Side-chain recognition between a nanobody and an Imm51 family immunity protein

The target was an Imm51 family immunity protein from an uncultured Oscillibacter species, and the binder was a nanobody of 114 residues.

Target sequence, possibly one domain of the protein: MADYVSVVTHNNEVDISLVASDPKVLALGGKLGALCPEAYMNGYNWDALLRCYLEKNPPDILEGLDPDPEADTYTAHWPLTPESEARAKRFEEIIRSLVEHEEELCRIVREEGGEIEWD

Starting nanobody: QVQLQESGGGLVQAGGSLRLSCAASGSTFPIYQMGWYRQAPGKQREFVAISIIKRIKYAGSVKGRFTISRDNAKNTVYLQMNSLEPEDTAVYYCNVGDGEGFYWGQGTQVTVSA

A model of the two together, with the target as the first chain:
């Protein structure tokens, strides 16, 4: 069964992806969109929301992160190092927690959705 | 439920032009996102252009040569491809988002001969 969040290594990079079209993620996206009309929760919107979260809840994940979102998938990567592998694993755990325990994202979108640069 | 009909592909000589079309039907929700990706043999699928509400984005390799546009009354997106080069040869895929999901077309072949 495919996982909605994953970390892979190739071409001297560590890549992380969140599949916005996965049924569980899409259902959460629908809830977020009900709270904020601009939150269509495509790959670009996920990039914006995750950045907003990480800026207020660091563990240094944003350092060296190069986002490359797509229409229906959020992707991002770092150059491959032991440090970036650890960051990627931590980011994967954070994304899984946010999707599985949706209350924090709902709170952020409800309280701060008007201030997020969604596109 | 949402069905995508792509057309306009074909064979063209370098320097020529083609216009791709993708019509979406069966959505009961406003379509907020329509775009184009492409995949050349042996390569990963890559972004070409997308229209999200009023924003338009292009891949750097096609900026200035390709133009995306929409006819919202027909739920149709177009890709005008000018100054085509052999490296533009690929299967071009339509992508659509309508609030309930994201949908991909079956693809249309574009072949640019030297």
């Amino acid at each position: 069964m495919a996982d909605y969040v994953s970390v892979v290594t190739h071409n001297n990079e560590v890549d992380i992806s969140l599949v916005a079209s996965d049924p569980k993620v899409l259902a959460l996206g629908g809830k977020l969109g009900a709270l904020c009309p601009e939150a269509y929760m495509n790959g670009y919107n996920w990039d914006a929301l995750l950045r907003c979260y990480l800026e207020k809840n660091p563990p240094d994940i944003l350092e060296g992160l190069d986002p490359d979102p797509e229409a229906d998938t959020y992707t991002a990567h770092w150059p491959l190092t032991p440090e970036s592998e650890a960051r990627a694993k931590r980011f994967e755990e954070i994304i899984r927690s946010l999707v599985e325990h949706e209350e924090e994202l709902c709170r952020i979108v409800r309280e701060e959705g008007g201030e997020i640069e969604w596109d | 439920q949402v069905q995508l009909q792509e057309s306009g592909g074909g064979l063209v000589q370098a320097g020529g032009s083609l216009r791709l079309s993708c019509a979406a039907s069966g959505s009961t929700f406003p379509i907020y996102q329509m775009g184009w990706y492409r995949q050349a043999p042996g390569k990963q699928r890559e972004f070409v252009a997308i229209s999200i509400i009023k924003r338009i984005k292009y891949a750097g390799s096609v900026k200035g040569r390709f133009t995306i546009s929409r006819d919202n009354a027909k739920n149709t997106v177009y890709l005008q491809m000018n100054s085509l080069e052999p490296e533009d040869t690929a299967v071009y895929y339509c992508n659509v988002g309508d609030g309930e999901g994201f949908y991909w077309g079956q693809g249309t072949q574009v072949t640019v001969s030297a």

The site lay mostly on loops of the target, comprising Ala20, Ser21, Glu38, Tyr40 to Asn42, Glu70 to Asp72 and the terminal Asp119, with Leu26 and Tyr44 contributed by helices. Residues are numbered sequentially along each chain, without an antibody numbering scheme. All structures and changes in binding came from a computational model, and none was measured. Each mutant was compared with the parent sequence, meaning the best design up to that point. The starting nanobody had no reliably predicted position on the target.

The mutant Q33L/I53Y was predicted to weaken binding. It exchanged an amide for a hydrocarbon side chain in CDR1 and put a phenol ring into CDR2. Neither parent nor mutant docked convincingly, so no contact could account for the difference.

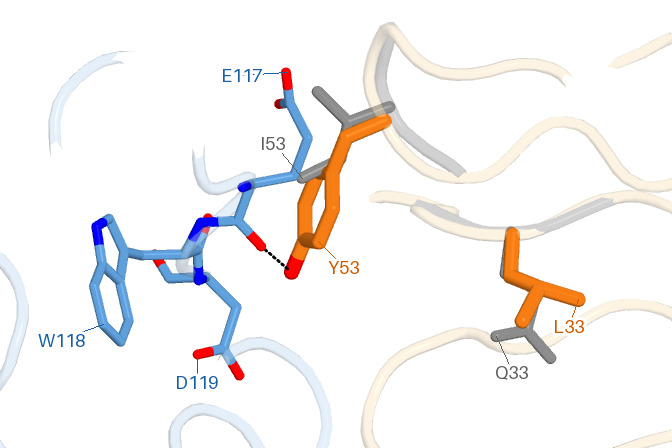
Q33L/I53Y in an overlay near target Glu117, Trp118 and Asp119, with old side chains gray, new ones orange and target residues blue. These views use one predicted model apiece and draw its polar contacts as dashes; some don't hold up in repeat predictions, and the text doesn't count them.

With I53A/F102N, predicted binding was weaker. Both edits removed hydrophobic surface, one in CDR2 and one in CDR3. That may have left less to bury against the target, but the placement remained too uncertain to tell.

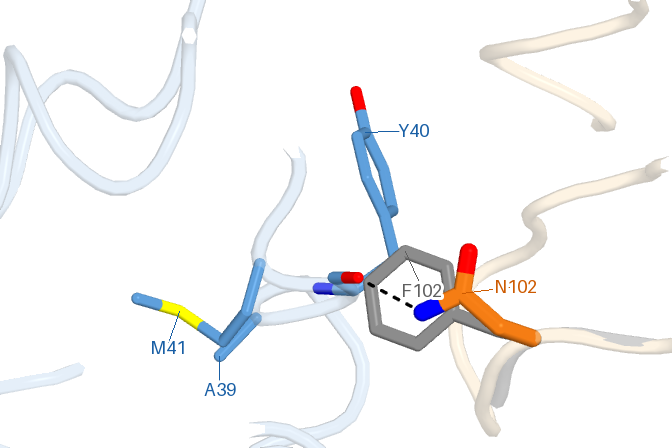
F102N in an overlay with target Ala39, Tyr40 and Met41.

Y32F/N95S was also predicted to weaken binding. It took the hydroxyl off a CDR1 ring and shortened a polar side chain at the base of CDR3, again without producing a defined interface that could explain the result.

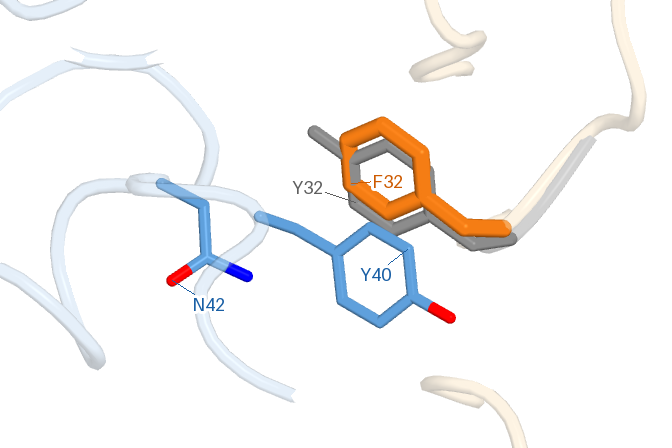
Y32F beside target Tyr40 and Asn42.

Predicted binding was weaker for I50F, which replaced a branched aliphatic side chain at the start of CDR2 with a larger, flat ring. The added bulk did not settle the nanobody on any one site.

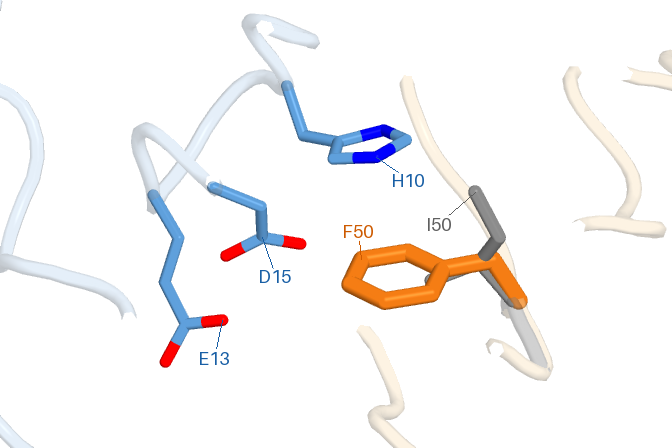
I50F in an overlay with target His10, Glu13 and Asp15.

The edit I52P was predicted to weaken binding too. Proline shortened the side chain and constrained the CDR2 backbone, although neither effect could be traced to a dependable contact. The starting nanobody remained the parent sequence.

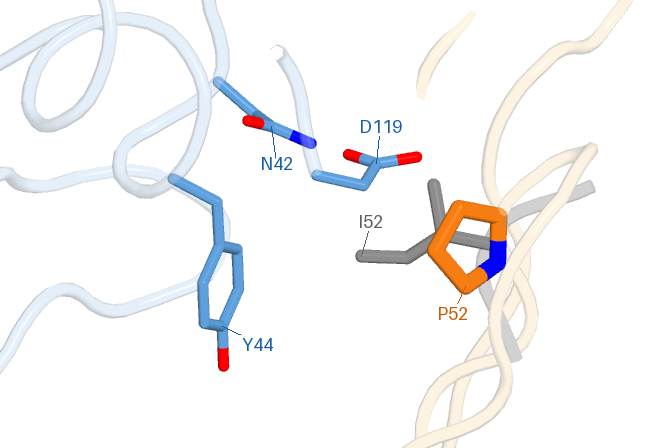
I52P near target Asn42, Tyr44 and Asp119.

I53T/K57R/G99Y was predicted to strengthen binding, and the nanobody now took up a well-defined position. In CDR2, Thr53 rested against the target's Tyr40, while Arg57 lay on the target's Tyr44 and hydrogen-bonded to the backbone of Asp119. Arginine suits such a place because its flat guanidinium group can lie against a ring while donating hydrogen bonds. In CDR3, Tyr99 also met Tyr40 and formed a hydrogen bond to the backbone of the target's Pro37. The credit could not be divided among the three edits, and all were carried forward.

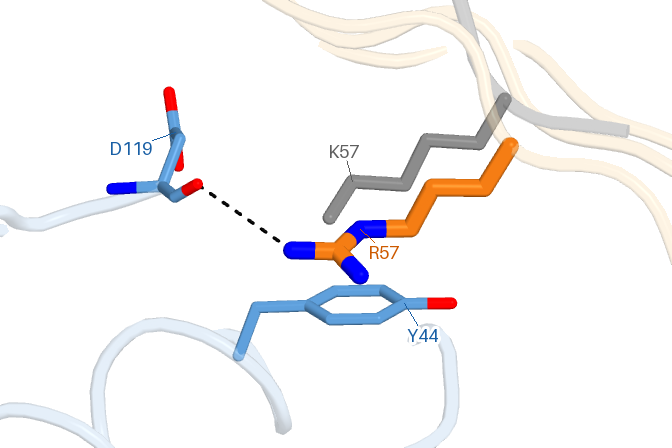
K57R with target Tyr44 and Asp119.

For I52R/Y99N, predicted binding was much weaker, and the defined arrangement was lost. The nanobody's Ile52 had been in contact with the target's Tyr44, and its Tyr99 with Pro37 and Tyr40. A long, charged side chain may have fitted poorly in place of isoleucine, and asparagine could not supply a ring, but either edit might have been responsible.

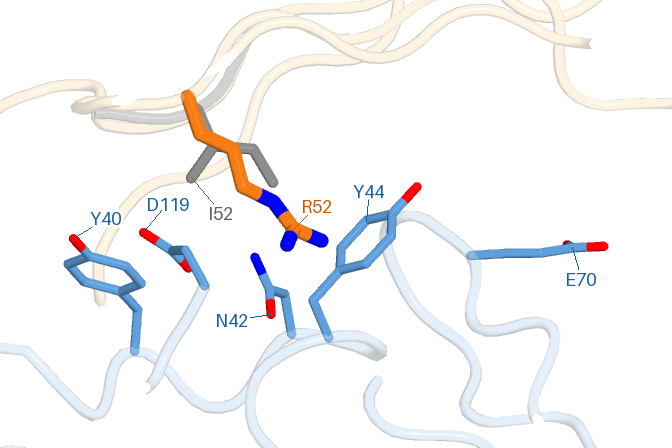
I52R in an overlay with target Tyr40, Asn42, Tyr44, Glu70 and Asp119.

The pair I52L/E100A was predicted to strengthen binding. Leu52 kept the contact with the target's Tyr44 and also reached Asp119, and the backbone of the nanobody's Thr53 and Lys54 gained hydrogen bonds to that aspartate. Moving the side-chain branch one carbon outward may have let CDR2 sit closer. In CDR3, Ala100 only grazed the target's Leu26, as Glu100 had, though removing a negative charge could also have helped near an acidic surface. This mutant became the parent sequence.

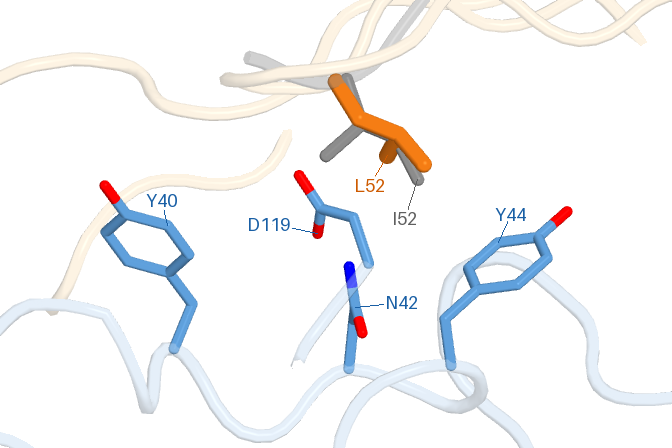
I52L among target Tyr40, Asn42, Tyr44 and Asp119.

Y32V/N95Y/F102L was predicted to weaken binding greatly, and it left no clear docking position. In the parent, Tyr32 leaned on the target's Tyr40, Asn95 lightly touched Ala71, and Phe102 was nested among Ala20, Ser21, Leu26, Asn42 and Asp72. Leucine probably filled that broad patch less well than a phenyl ring, and a tyrosine at position 95 may have been too bulky. The smaller valine at position 32 could also have contributed.

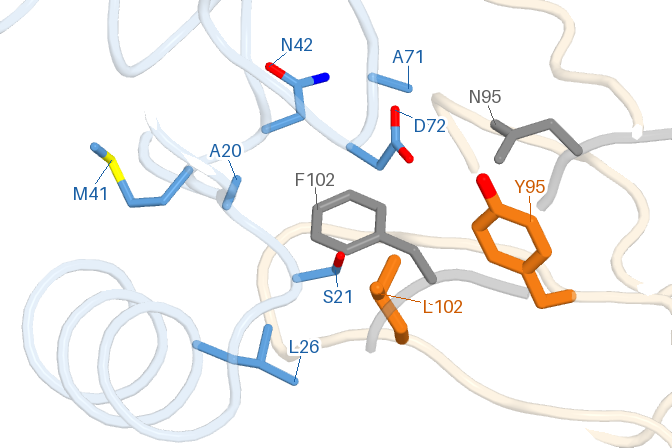
F102L and N95Y with target Ala20, Ser21, Leu26, Asn42, Ala71 and Asp72.

Predicted binding was far weaker with L52Y alone. The leucine had fitted against the target's Tyr44 and Asp119, whereas the tyrosine mutant could not be placed with confidence. The likely reading was that this space accepted a medium-sized aliphatic group but had no room for a rigid ring.

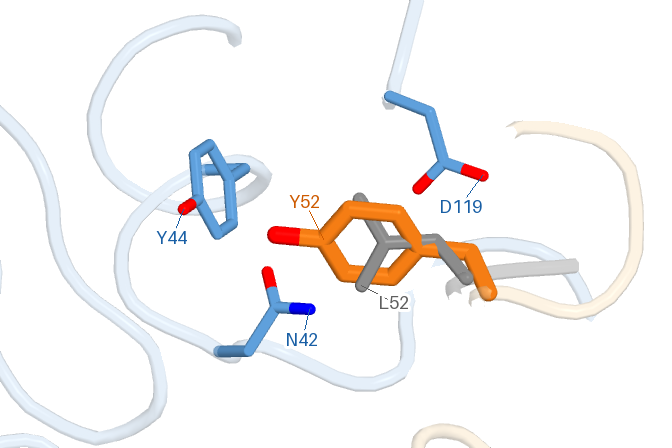
L52Y in an overlay with target Asn42, Tyr44 and Asp119.

R55Y, another single edit in CDR2, was predicted to weaken binding sharply. The nanobody's Arg55 had lain along the target's Asp119, and with tyrosine there the interface was no longer defined. A flexible, positively charged side chain probably suited the acidic end of the target better than a neutral ring did.

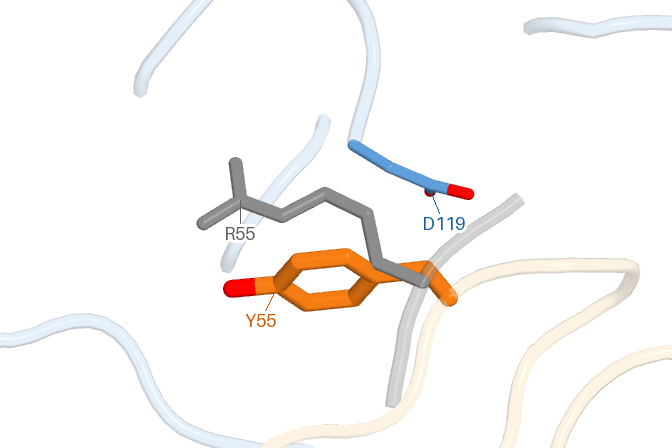
R55Y in an overlay with target Asp119.

With T53P, predicted binding was stronger. The nanobody's Thr53 had touched the target's Tyr40 and hydrogen-bonded to Asp119 through both its side chain and its backbone. Proline gave up those bonds and kept only the contact with Tyr40, so the contacts alone did not explain the gain. Proline rings often stack well on tyrosine, however, and this one may also have held CDR2 in a suitable turn. The edit was retained.

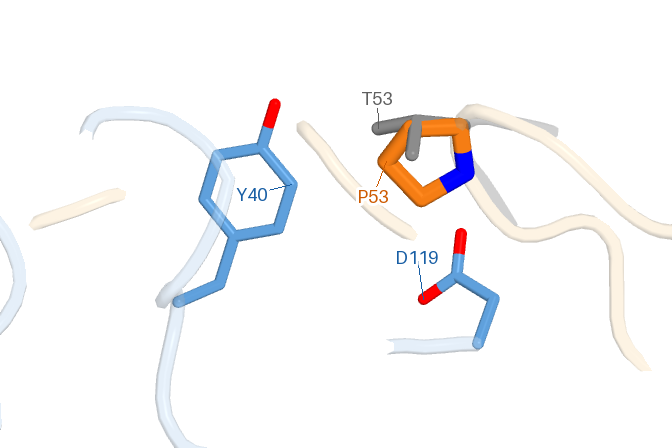
T53P with target Tyr40 and Asp119.

L52P/R55P was predicted to weaken binding severely, and the model no longer settled on an orientation. The edits removed the leucine that met the target's Tyr44 and Asp119, along with the arginine that by now both lay on Asp119 and hydrogen-bonded to its backbone. Further prolines may also have distorted CDR2, so the benefit at position 53 gave no general argument for stiffening the loop.

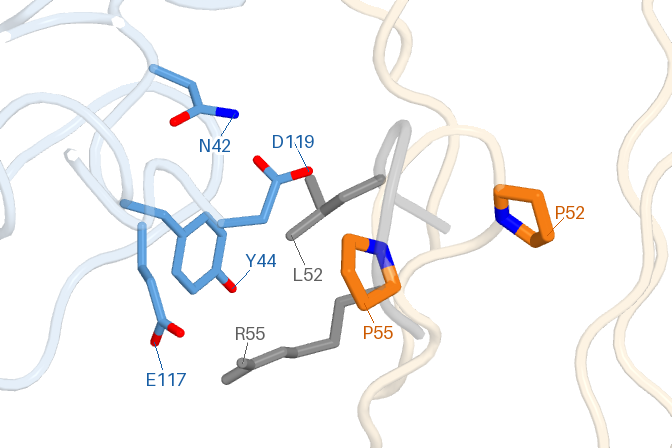
L52P/R55P in an overlay with target Asn42, Tyr44, Glu117 and Asp119.

Much weaker binding was predicted for K54N/A100R/F102R, which also lacked a reliable placement. The nanobody's Lys54 had formed a salt bridge with the target's Glu38, which neutral asparagine could not reproduce. Ala100 had scarcely met Leu26, but Phe102 had covered the partly nonpolar patch around it, where a charged group would be costly to bury. The edits were not separated, yet together they showed that more net positive charge was not sufficient for this acidic target.

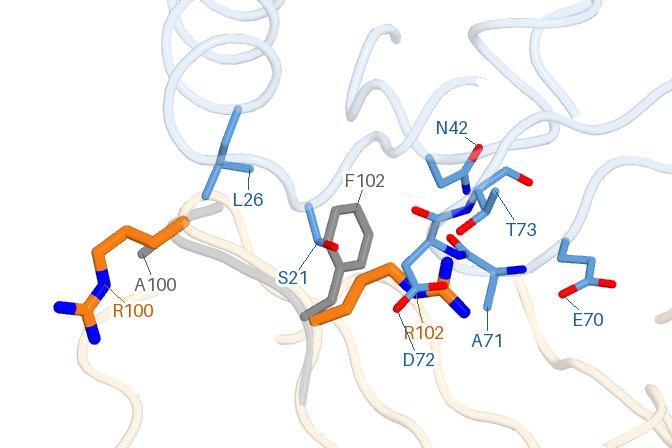
F102R and A100R in an overlay with target Ser21, Leu26, Asn42 and Glu70 to Thr73.

The mutant Y32L/R55K/Y99R was predicted to strengthen binding. Leu32 preserved the contact with the target's Tyr40, and Lys55 stayed against Asp119, although without the arginine's hydrogen bond. Tyr99 had by then ceased to make any steady contact, and Arg99 only brushed Tyr40. The clearer gains lay elsewhere: the nanobody's Gln33 hydrogen-bonded to Tyr40, its framework Arg45 formed a salt bridge with Glu70, and its Asn95 closed onto Ala71. These suggested a slight reseating of the whole nanobody, which could not be assigned to one edit. All three passed into the parent sequence.

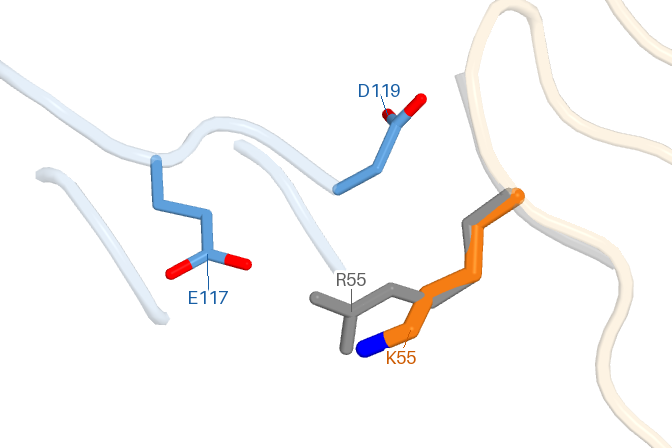
R55K near target Glu117 and Asp119.

For L52W/P53E/R99Y, predicted binding was far weaker and the docking became uncertain. Tryptophan probably overfilled the space that Leu52 had occupied by the target's Tyr44 and Asp119, as tyrosine had seemed to do. Glutamate replaced the proline on Tyr40 and brought a negative charge near the target's Glu38 and Asp119. The return to Tyr99 was a less likely cause, since Arg99 made little contact and earlier parents had tolerated tyrosine there.

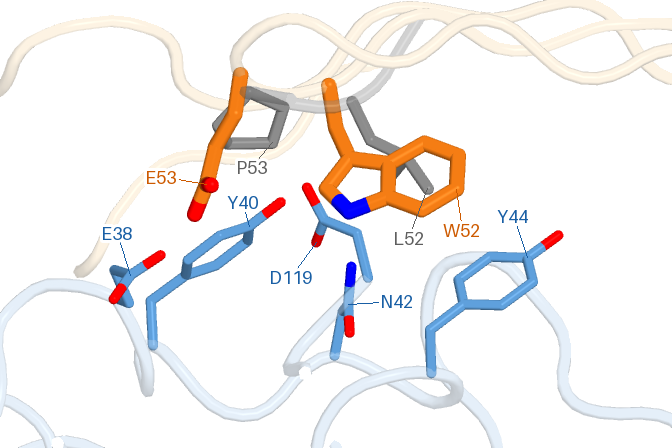
L52W/P53E in an overlay with target Glu38, Tyr40, Asn42, Tyr44 and Asp119.

K55S was predicted to weaken binding. The serine made a hydrogen bond to the backbone of the target's Asp119, but the lysine's packing against that residue was lost, together with its positive charge. As with tyrosine at this position, the result suggested that a hydroxyl group could not stand in for a long, basic side chain. Lys55 was kept.

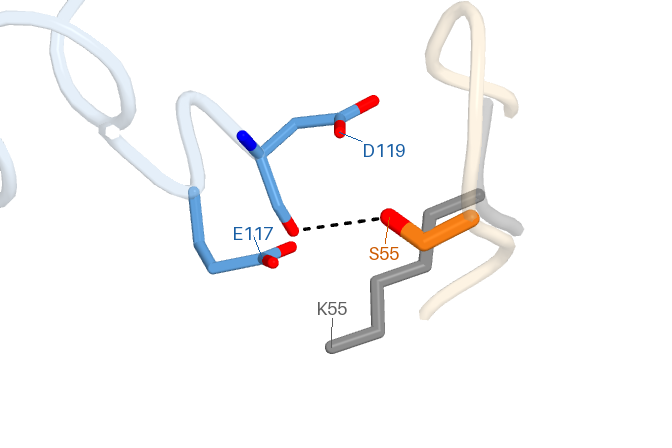
K55S beside target Glu117 and Asp119.

The best design overall carried Y32L/I52L/I53P/R55K/K57R/G99R/E100A. Its predicted binding was far stronger than that of the starting nanobody, and its interface was modelled with confidence.

Final nanobody: QVQLQESGGGLVQAGGSLRLSCAASGSTFPILQMGWYRQAPGKQREFVAISLPKKIRYAGSVKGRFTISRDNAKNTVYLQMNSLEPEDTAVYYCNVGDRAGFYWGQGTQVTVSA

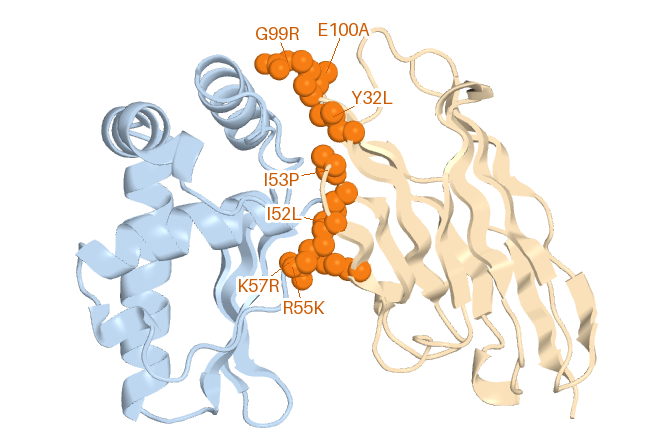
The whole final complex, with the target pale blue, the nanobody pale orange and side chains that differ from the start as orange spheres.

The predictions favored a binder that covered the target's exposed tyrosines with compact nonpolar groups and met its acidic residues with well-placed basic ones. The target's Tyr40 was served by Leu32 and Pro53, and its Tyr44 by Ile50, Leu52 and Arg57. At the edge, the nanobody's Lys54 paired with Glu38, Lys55 lay on Asp119, and Arg57 bonded to the Asp119 backbone.

Unchanged nanobody residues supplied the rest, although their roles were inferred mainly from the modelled contacts. The ring of Phe102 spanned the patch from the target's Ala20 and Leu26 to Asp72, while the amide of Gln33 hydrogen-bonded to Tyr40, Asn42 and the Ala71 backbone. Asn95 and the framework residues Tyr37, Arg45 and Trp104 held the target's loop from Glu70 to Asp72. Positions 99 and 100 made little direct contact.

The model most clearly favored leucine over tyrosine at binder position 52, proline over threonine at 53, and lysine or arginine over serine or tyrosine at 55. On the less direct evidence of combined edits, it also argued against arginine, proline or tryptophan at 52, an acid at 53, and giving up the lysine at 54 or the aromatic ring at 102.